Interviewer: What surface does the binder cover?

Designer: A long, mostly helical face of a Paenibacillus WXG100 family type VII secretion target, with hydrophobic side chains bordered by polar ones. An 81-residue minibinder lays two helices along it. All structures and binding changes here come from computation, not measurement.

Interviewer: The target sequence is MSRSIVVELVDLMNAEKEINDLMDMLEANKRHVRSIDESIGDWKGKSAEELRRKMDRFQNILGEWIADFKQQQIELVKYTYRMERADRGN

The starting binder is MSYYKKIKRLYKKAIEEMSDELFDILADAIKEIASILSKDDDSDDDDDDDDDDDGDATIVLTLLNKMKRNIQKMAKILLRL

Computed backbone of the complex, before any changes:
Amino acid sequence: MSRSIVVELVDLMNAEKEINDLMDMLEANKRHVRSIDESIGDWKGKSAEELRRKMDRFQNILGEWIADFKQQQIELVKYTYRMERADRGN
Amino acid sequence: MSYYKKIKRLYKKAIEEMSDELFDILADAIKEIASILSKDDDSDDDDDDDDDDDGDATIVLTLLNKMKRNIQKMAKILLRL
């Protein structure tokens, strides 16, 4: 097993931890949006409607971000596995 | 350069762009809440209307600032290489 494979595995483990930390923060922000929605649930007027729209957009962006991170995490693990197999075959 | 570093660089760029959009949403929301709080201070009639909206607006402002701080932490993690 080459030294470059070991370095890449350590980098992968660090990236996975960072992505998990980021997703935990995104989930916390989703909970904060729910708390805001509850606090303004009976607010009326244009400002309240605009705030609700902003929070919906914020939450949608967070969801897309989480999905993208999960997909990239999967692809990174697949890449590392291919590199390990290719190094062994050569 | 390793494939992991290439992917991380692409992530960094994408997240910076999305973080800017999230910051803009939060900044606009904070301005709206601050405007609501300022309108309550703009009364010259010194009336004693119930101020339940002021309490809820303060809670909302606090949550918005927590969300902003979380986005800042996330961006900081992504910039660390």
């Amino acid at each position: 097993m080459s030294r470059s494979i070991v370095v890449e595995l350590v980098d992968l483990m660090n990236a996975e931890k960072e992505i998990n930390d980021l997703m935990d923060m995104l989930e916390a922000n989703k909970r904060h949006v729910r708390s805001i929605d509850e606090s303004i649930g009976d607010w009326k007027g244009k400002s309240a409607e605009e705030l609700r729209r902003k929070m919906d957009r914020f939450q949608n962006i967070l969801g897309e971000w989480i999905a993208d991170f999960k997909q990239q995490q999967i692809e990174l693990v697949k890449y590392t596995y291919r590199m390990e197999r290719a190094d062994r075959g050569n | 350069m390793s494939y992991y570093k290439k992917i991380k660089r692409l992530y960094k760029k994408a997240i910076e762009e999305m973080s800017d959009e999230l910051f803009d949403i939060l900044a606009d929301a904070i301005k709206e809440i601050a405007s609501i709080l300022s309108k309550d201070d703009d009364s010259d009639d010194d009336d004693d209307d119930d101020d339940d909206d002021d309490g809820d607006a303060t809670i909302v402002l606090t949550l918005l600032n927590k969300m902003k701080r979380n986005i800042q932490k996330m961006a900081k993690i992504l910039l660390r290489l």

Positions will refer to the binder, and names like W43 to the target. Each mutant builds on the running best, initially this starting binder.

Take V to M at position 60, M to L at 67 and I to A at 77. The valine touches I36, the methionine N29, H32, V33, I36 and F58, and the isoleucine E18, L22 and M25. True or false: predicted binding stays about equal?

Designer: False; it is far worse. No reliable pose emerges, so lost packing along the second helix is only a guess.

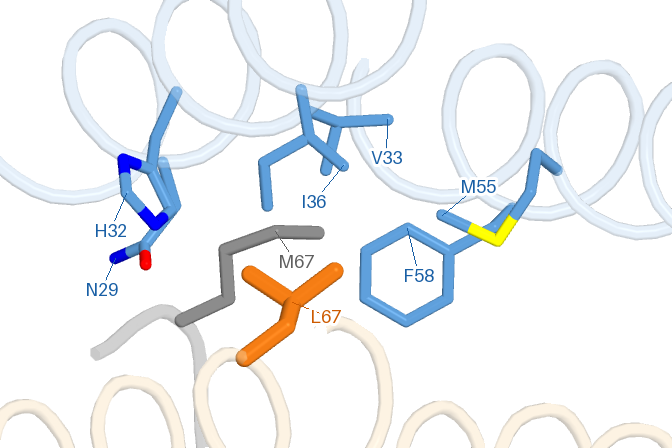
M to L at position 67 near target N29, H32 and F58, with the old side chain gray, the new orange and target residues blue. Here and below, any dashes link polar atoms that lie close in one sampled model; a bond that most other predictions lack is treated as absent in the text.

Interviewer: What do I to M at position 15, I to L at 33 and D to F at 56 do to affinity? Position 15 touches W65 and the others W43, with the aspartate near the like-charged D42.

Designer: They lower predicted affinity. The phenylalanine meets W43, but the leucine only grazes it and the methionine has no stable contact. Weaker packing may outweigh any charge relief.

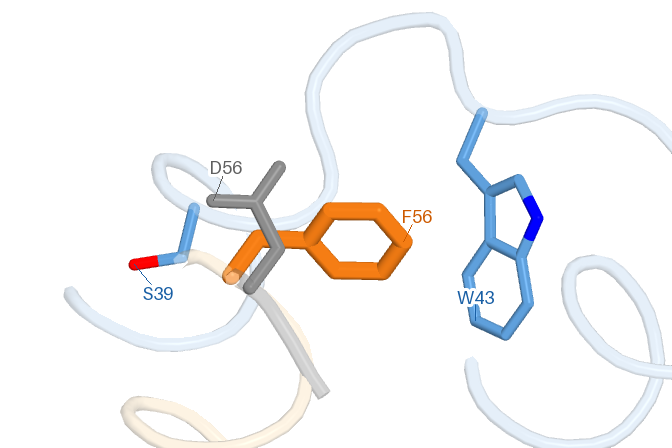
D to F at position 56, near target S39 and W43.

Interviewer: Is binding preserved, improved or reduced following I to V at position 33, D to S at 56 and L to F at 64? The first two touch W43, the leucine I36 and M55.

Designer: Improved in the prediction, giving a new running best. The valine grazes W43, the serine hydrogen-bonds to it, and the phenylalanine retains the leucine's partners. Trading repulsion for a hydrogen bond plausibly helps, though no mutation is isolated.

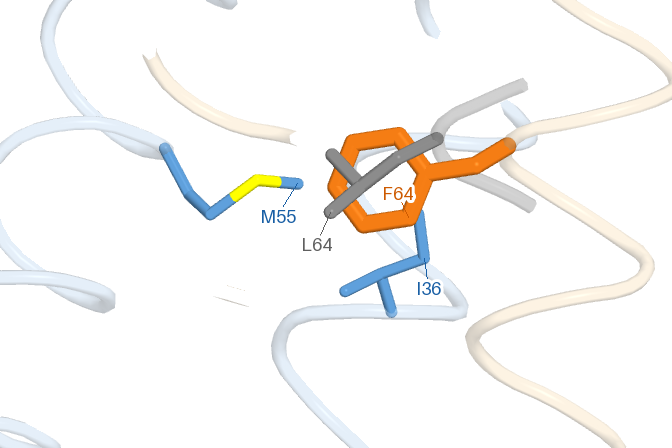
L to F at position 64, near target I36 and M55.

Interviewer: Which way does affinity move with Y to V at position 11, N to L at 70 and M to L at 74? The tyrosine hydrogen-bonds to the E18 and I19 backbone and touches L22 and F69. The asparagine hydrogen-bonds to N29, and the methionine touches L22, M25 and L26.

Designer: Sharply downward, as modelled, with no trustworthy pose. Leucine cannot supply the asparagine's hydrogen bond, which may contribute.

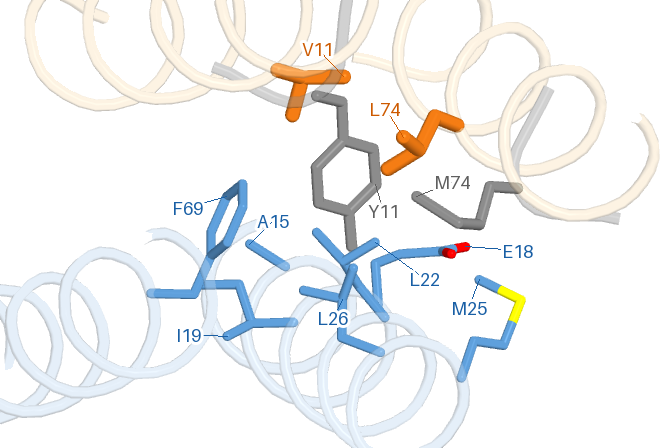
Y to V at position 11 and M to L at 74, near target I19, L22 and M25.

Interviewer: Now Y to L at position 11, E to L at 21 and I to N at 36. The tyrosine sits as before, the glutamate pairs with R57 and touches F58 and I61, and the isoleucine touches W43. About equal binding, true or false?

Designer: True, by prediction, so the running best stays. Leucine 11 keeps L22 and F69, leucine 21 keeps F58 and I61, and the asparagine leaves W43. The tyrosine's hydrogen bonds seem dispensable.

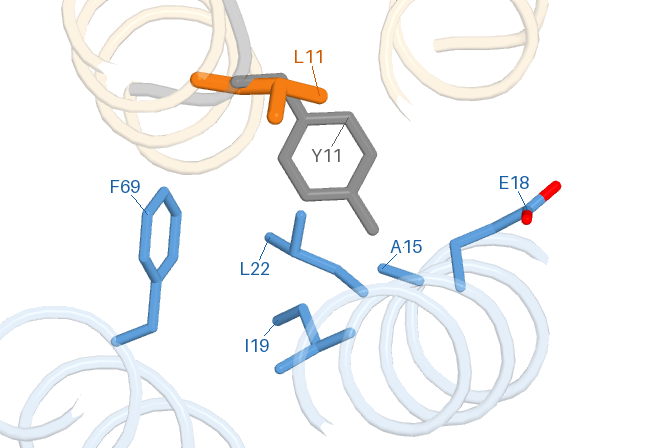
Y to L at position 11, near target L22 and F69.

Interviewer: What about Y to H at position 11, E to W at 17 and M to W at 74? The glutamate touches I61 and hydrogen-bonds to W65, while the tyrosine and methionine flank L22.

Designer: Predicted affinity falls steeply. Tryptophan 17 adds F58 and L62, but the histidine keeps only L22, and tryptophan 74 swaps L22 and L26 for D21. Poorer hydrophobic packing around L22 may be responsible.

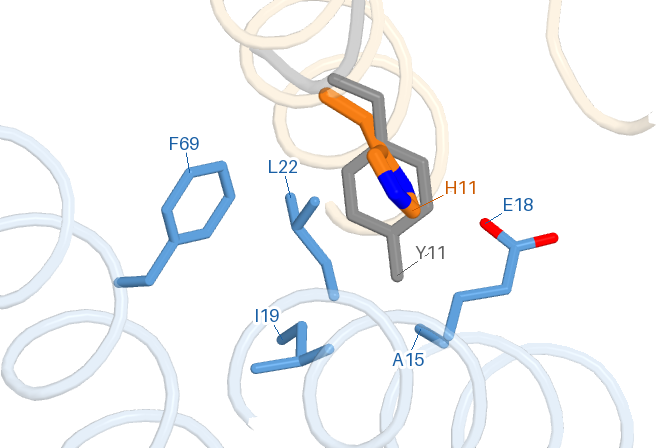
Y to H at position 11, near target I19, L22 and F69.

Interviewer: Is binding preserved, improved or reduced with K to H at position 13, A to L at 14 and L to V at 81? The lysine touches W65, the alanine W65 and F69, and the leucine E18.

Designer: Reduced, in the model. The histidine and valine lose steady contact, and leucine 14 just brushes W65 and D68. It may be too large for the alanine's space.

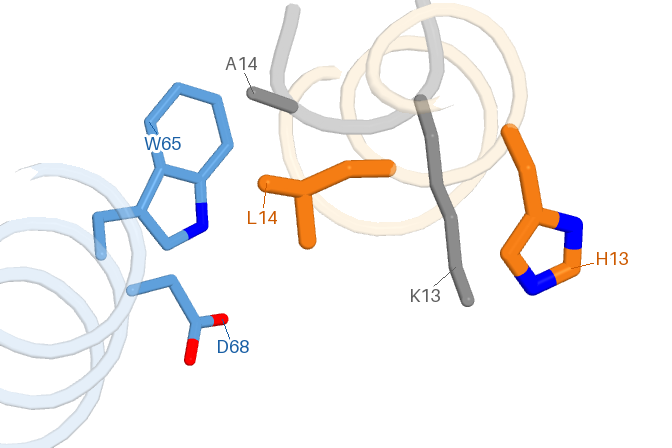
A to L at position 14 and K to H at 13, near target W65 and D68, with the old binder overlaid on the new pose.

Interviewer: Where does affinity go with L to I at position 22, L to S at 63 and N to S at 70? These touch, respectively, F58, the H32, S35 and I36 patch, and N29.

Designer: Far down, computationally, and the pose is uncertain. The serines may be too short to maintain those contacts.

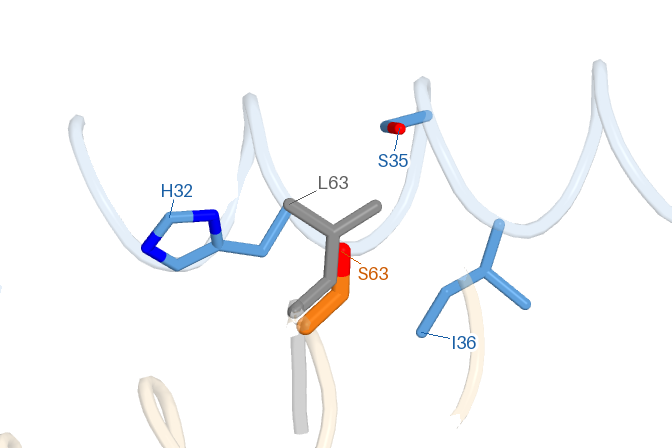
L to S at position 63, near target H32, S35 and I36.

Interviewer: Consider E to P at position 17, D to N at 28 and L to I at 81. The glutamate hydrogen-bonds to W65, the aspartate pairs with K54, and the leucine touches E18. True or false: binding is about equal?

Designer: False; it is predicted to be worse. The asparagine touches K54 without a salt bridge, and the others disengage. Proline may also distort the helix, since position 14 loses W65 and F69.

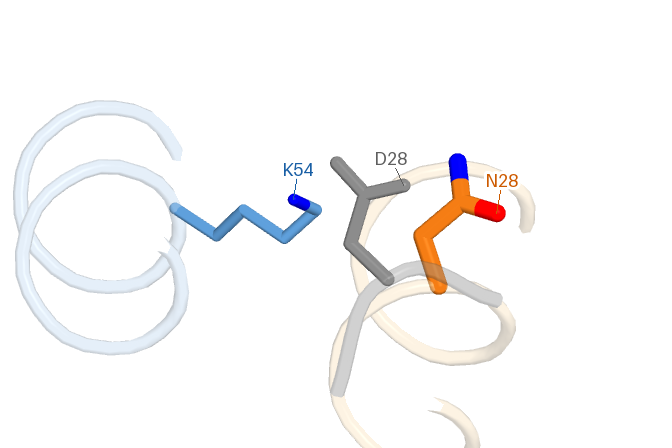
D to N at position 28, near target K54, with the old binder overlaid on the new pose.

Interviewer: What do L to F at position 22, I to H at 36 and L to M at 81 do? The old residues touch F58, W43 and E18, respectively.

Designer: They raise predicted affinity and become part of the running best. Each keeps its partner, and valine 33 now rests on W43. Rings may suit the aromatic F58 and W43, but the contacts single out no cause.

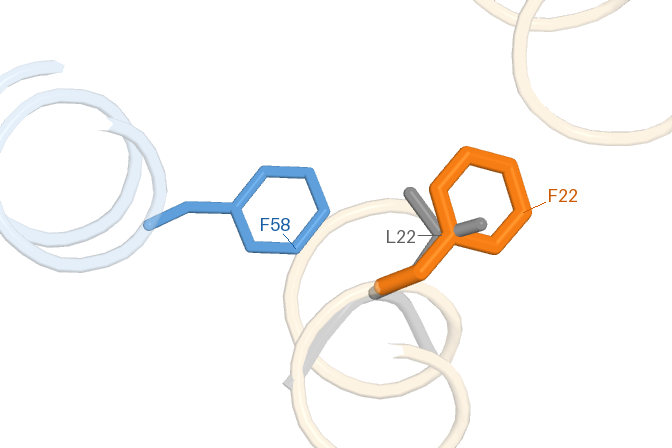
L to F at position 22, near target F58.

Interviewer: Is binding preserved, improved or reduced after Y to L at position 11, D to T at 28 and E to T at 32? The tyrosine touches E18, L22 and F69, and the aspartate pairs with K54. The glutamate touches W43, A48 and L51 and hydrogen-bonds to S47.

Designer: Improved, as computed, and all three carry forward. The leucine covers I19, L22 and F69. Threonine 28 hydrogen-bonds to K54 and adds E50 and L51, while threonine 32 keeps its neighbors and bonds to the S47 backbone. The leucine appeared earlier in a neutral mutant, hinting that the threonines help, perhaps by removing acids near E50.

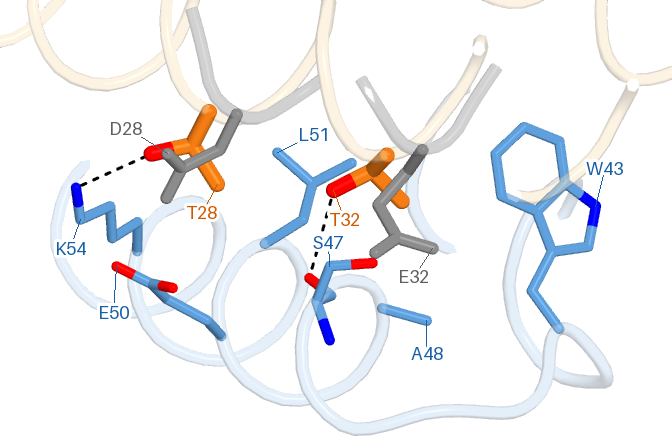
E to T at position 32 and D to T at 28, near target S47, E50, L51 and K54.

Interviewer: Which direction does affinity take with Y to W at position 3, L to Y at 63 and N to Y at 70? The tyrosine hydrogen-bonds to Q72 and the L76 backbone and touches Y79. The leucine covers H32, S35 and I36, and the asparagine bonds to N29.

Designer: Downward, in the prediction. The tryptophan gains L12 and A15 but leaves Y79. Tyrosine 63 keeps the same partners, and tyrosine 70 adds A28 and H32 without the N29 bond. Broader contact apparently cannot replace the lost hydrogen bonds.

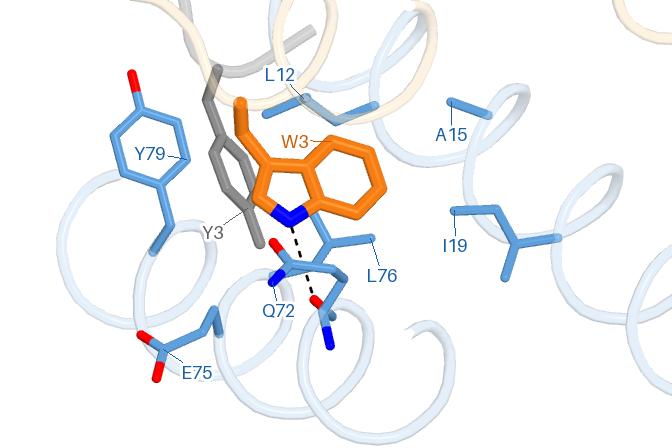
Y to W at position 3, near target L12, Q72, L76 and Y79.

Interviewer: Next, K to I at position 6, T to V at 28 and K to R at 73. The lysines graze Q72 and touch M25, respectively, and the threonine hydrogen-bonds to K54. About equal, true or false?

Designer: True for predicted binding; the running best stands. The isoleucine has no steady partner, the arginine keeps M25, and the valine keeps E50, L51 and K54. Shape may matter more than the hydroxyl at 28.

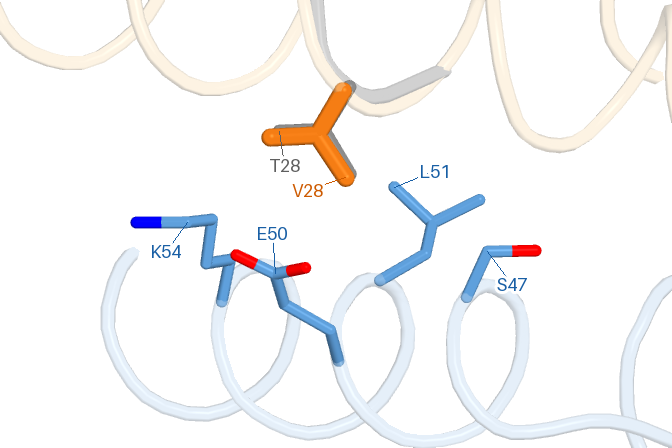
T to V at position 28, near target E50, L51 and K54.

Interviewer: What do M to L at position 18, I to V at 71 and R to K at 80 do? The methionine touches L26, I61, L62 and W65, the isoleucine grazes N29, and the arginine pairs with E18 and D21.

Designer: Nothing meaningful to predicted affinity, so none is kept. The leucine loses only I61, and the valine still grazes N29. Lysine 80 disengages, but a new salt bridge from position 8 to E18 may compensate.

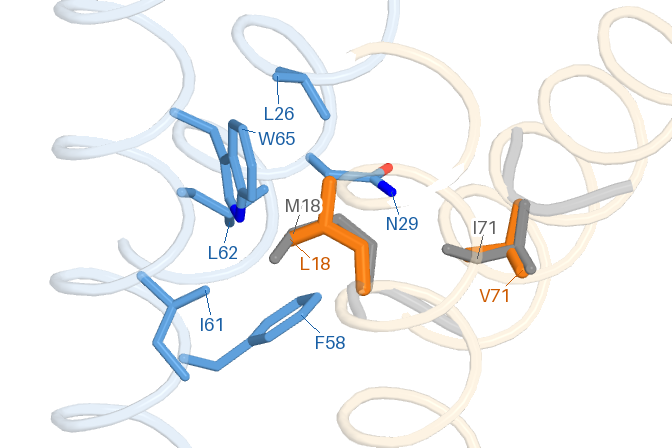
M to L at position 18 and I to V at 71, near target L26, N29 and W65.

Interviewer: Is binding preserved, improved or reduced with T to V at position 28, I to E at 71 and K to E at 73? The old residues contact K54, N29 and M25, as before.

Designer: Preserved, in the model, leaving the running best unchanged. The valine packs as it did earlier, glutamate 71 skims N29 and F58, and glutamate 73 keeps M25. These two sites seem tolerant of charge.

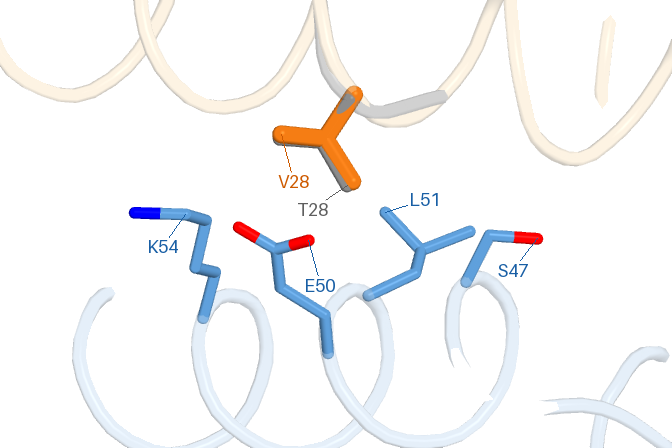
T to V at position 28, near target S47, E50, L51 and K54.

Interviewer: Where does affinity move with D to G at position 24, T to E at 28 and N to V at 70? The aspartate and threonine engage K54, and the asparagine bonds to N29.

Designer: Predicted affinity drops steeply. The glycine hardly reaches K54, and the glutamate and valine keep their neighbors without hydrogen bonds. Losing the salt bridge and the N29 bond, or placing an acid beside E50, could each contribute.

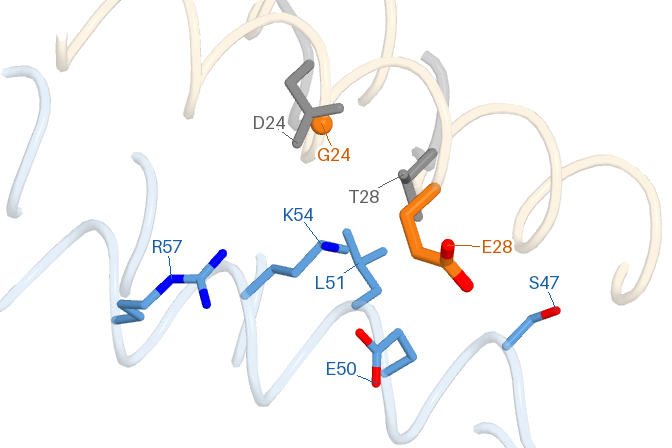
T to E at position 28 and D to G at 24, near target E50, K54 and R57.

Interviewer: Take L to M at position 11, A to K at 14 and F to Y at 64. The leucine touches I19, L22 and F69, the alanine W65 and F69, and the phenylalanine I36. True or false: binding is about equal?

Designer: False; the prediction is much worse. The methionine loses L22, though the lysine gains a D68 salt bridge and the tyrosine adds M55. Contacts explain this poorly, but crowding at 14 or a buried hydroxyl at 64 is possible.

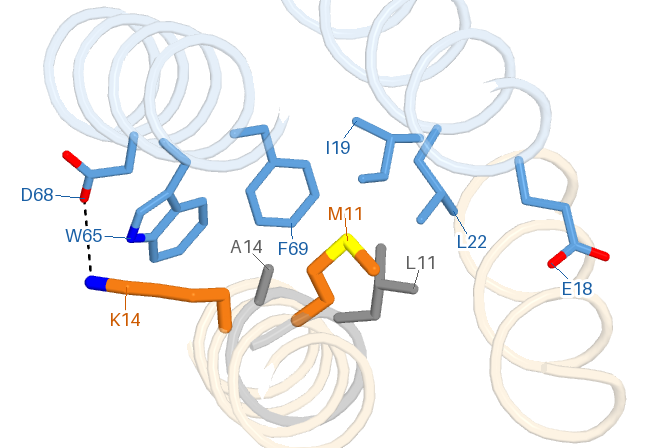
L to M at position 11 and A to K at 14, near target L22, W65, D68 and F69.

Interviewer: What do D to E at position 24, L to H at 63 and K to M at 66 do? The aspartate pairs with K54, the leucine covers H32, S35 and I36, and the lysine touches H32.

Designer: Predicted affinity holds steady, so the running best remains. The glutamate only brushes K54 and R57, and the methionine keeps H32. The histidine retains the leucine's partners and hydrogen-bonds to H32, perhaps offsetting the lost salt bridge.

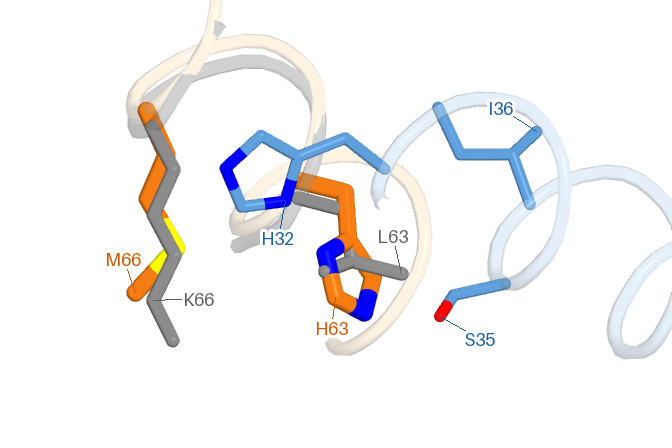
L to H at position 63 and K to M at 66, near target H32, S35 and I36.

Interviewer: Which design is best overall?

Designer: The one with L at position 11, F at 22, T at 28 and 32, V at 33, H at 36, S at 56, F at 64 and M at 81. It has a confident modelled interface and is predicted to bind far better than the start.

Its sequence is MSYYKKIKRLLKKAIEEMSDEFFDILATAIKTVASHLSKDDDSDDDDDDDDDDDGSATIVLTLFNKMKRNIQKMAKILLRM

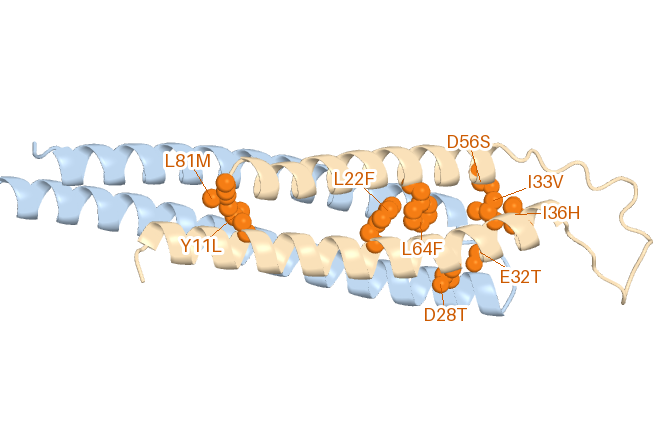
The final complex, with the target pale blue, the binder pale orange and side chains differing from the start as orange spheres.

Interviewer: What does this target want from a binder?

Designer: Because mutations come in groups, individual preferences are inferences. The predictions favor hydrophobic packing along the face: leucine at 11 against I19, L22 and F69, a small alanine at 14, methionine or leucine at 18, phenylalanines at 22 and 64 against F58 and I36, and methionines at 67 and 74. Around W43 they favor histidine at 36 and serine at 56, and near E50, compact uncharged residues at 28 and 32.

They also favor keeping tyrosine at 3, glutamate at 17 beside W65, and asparagine at 70 bonded to N29, since every mutant replacing that asparagine does worse. Positions 71 and 73 look permissive. Avoid bulk at 14, acids near E50, and proline or glycine within the first helix.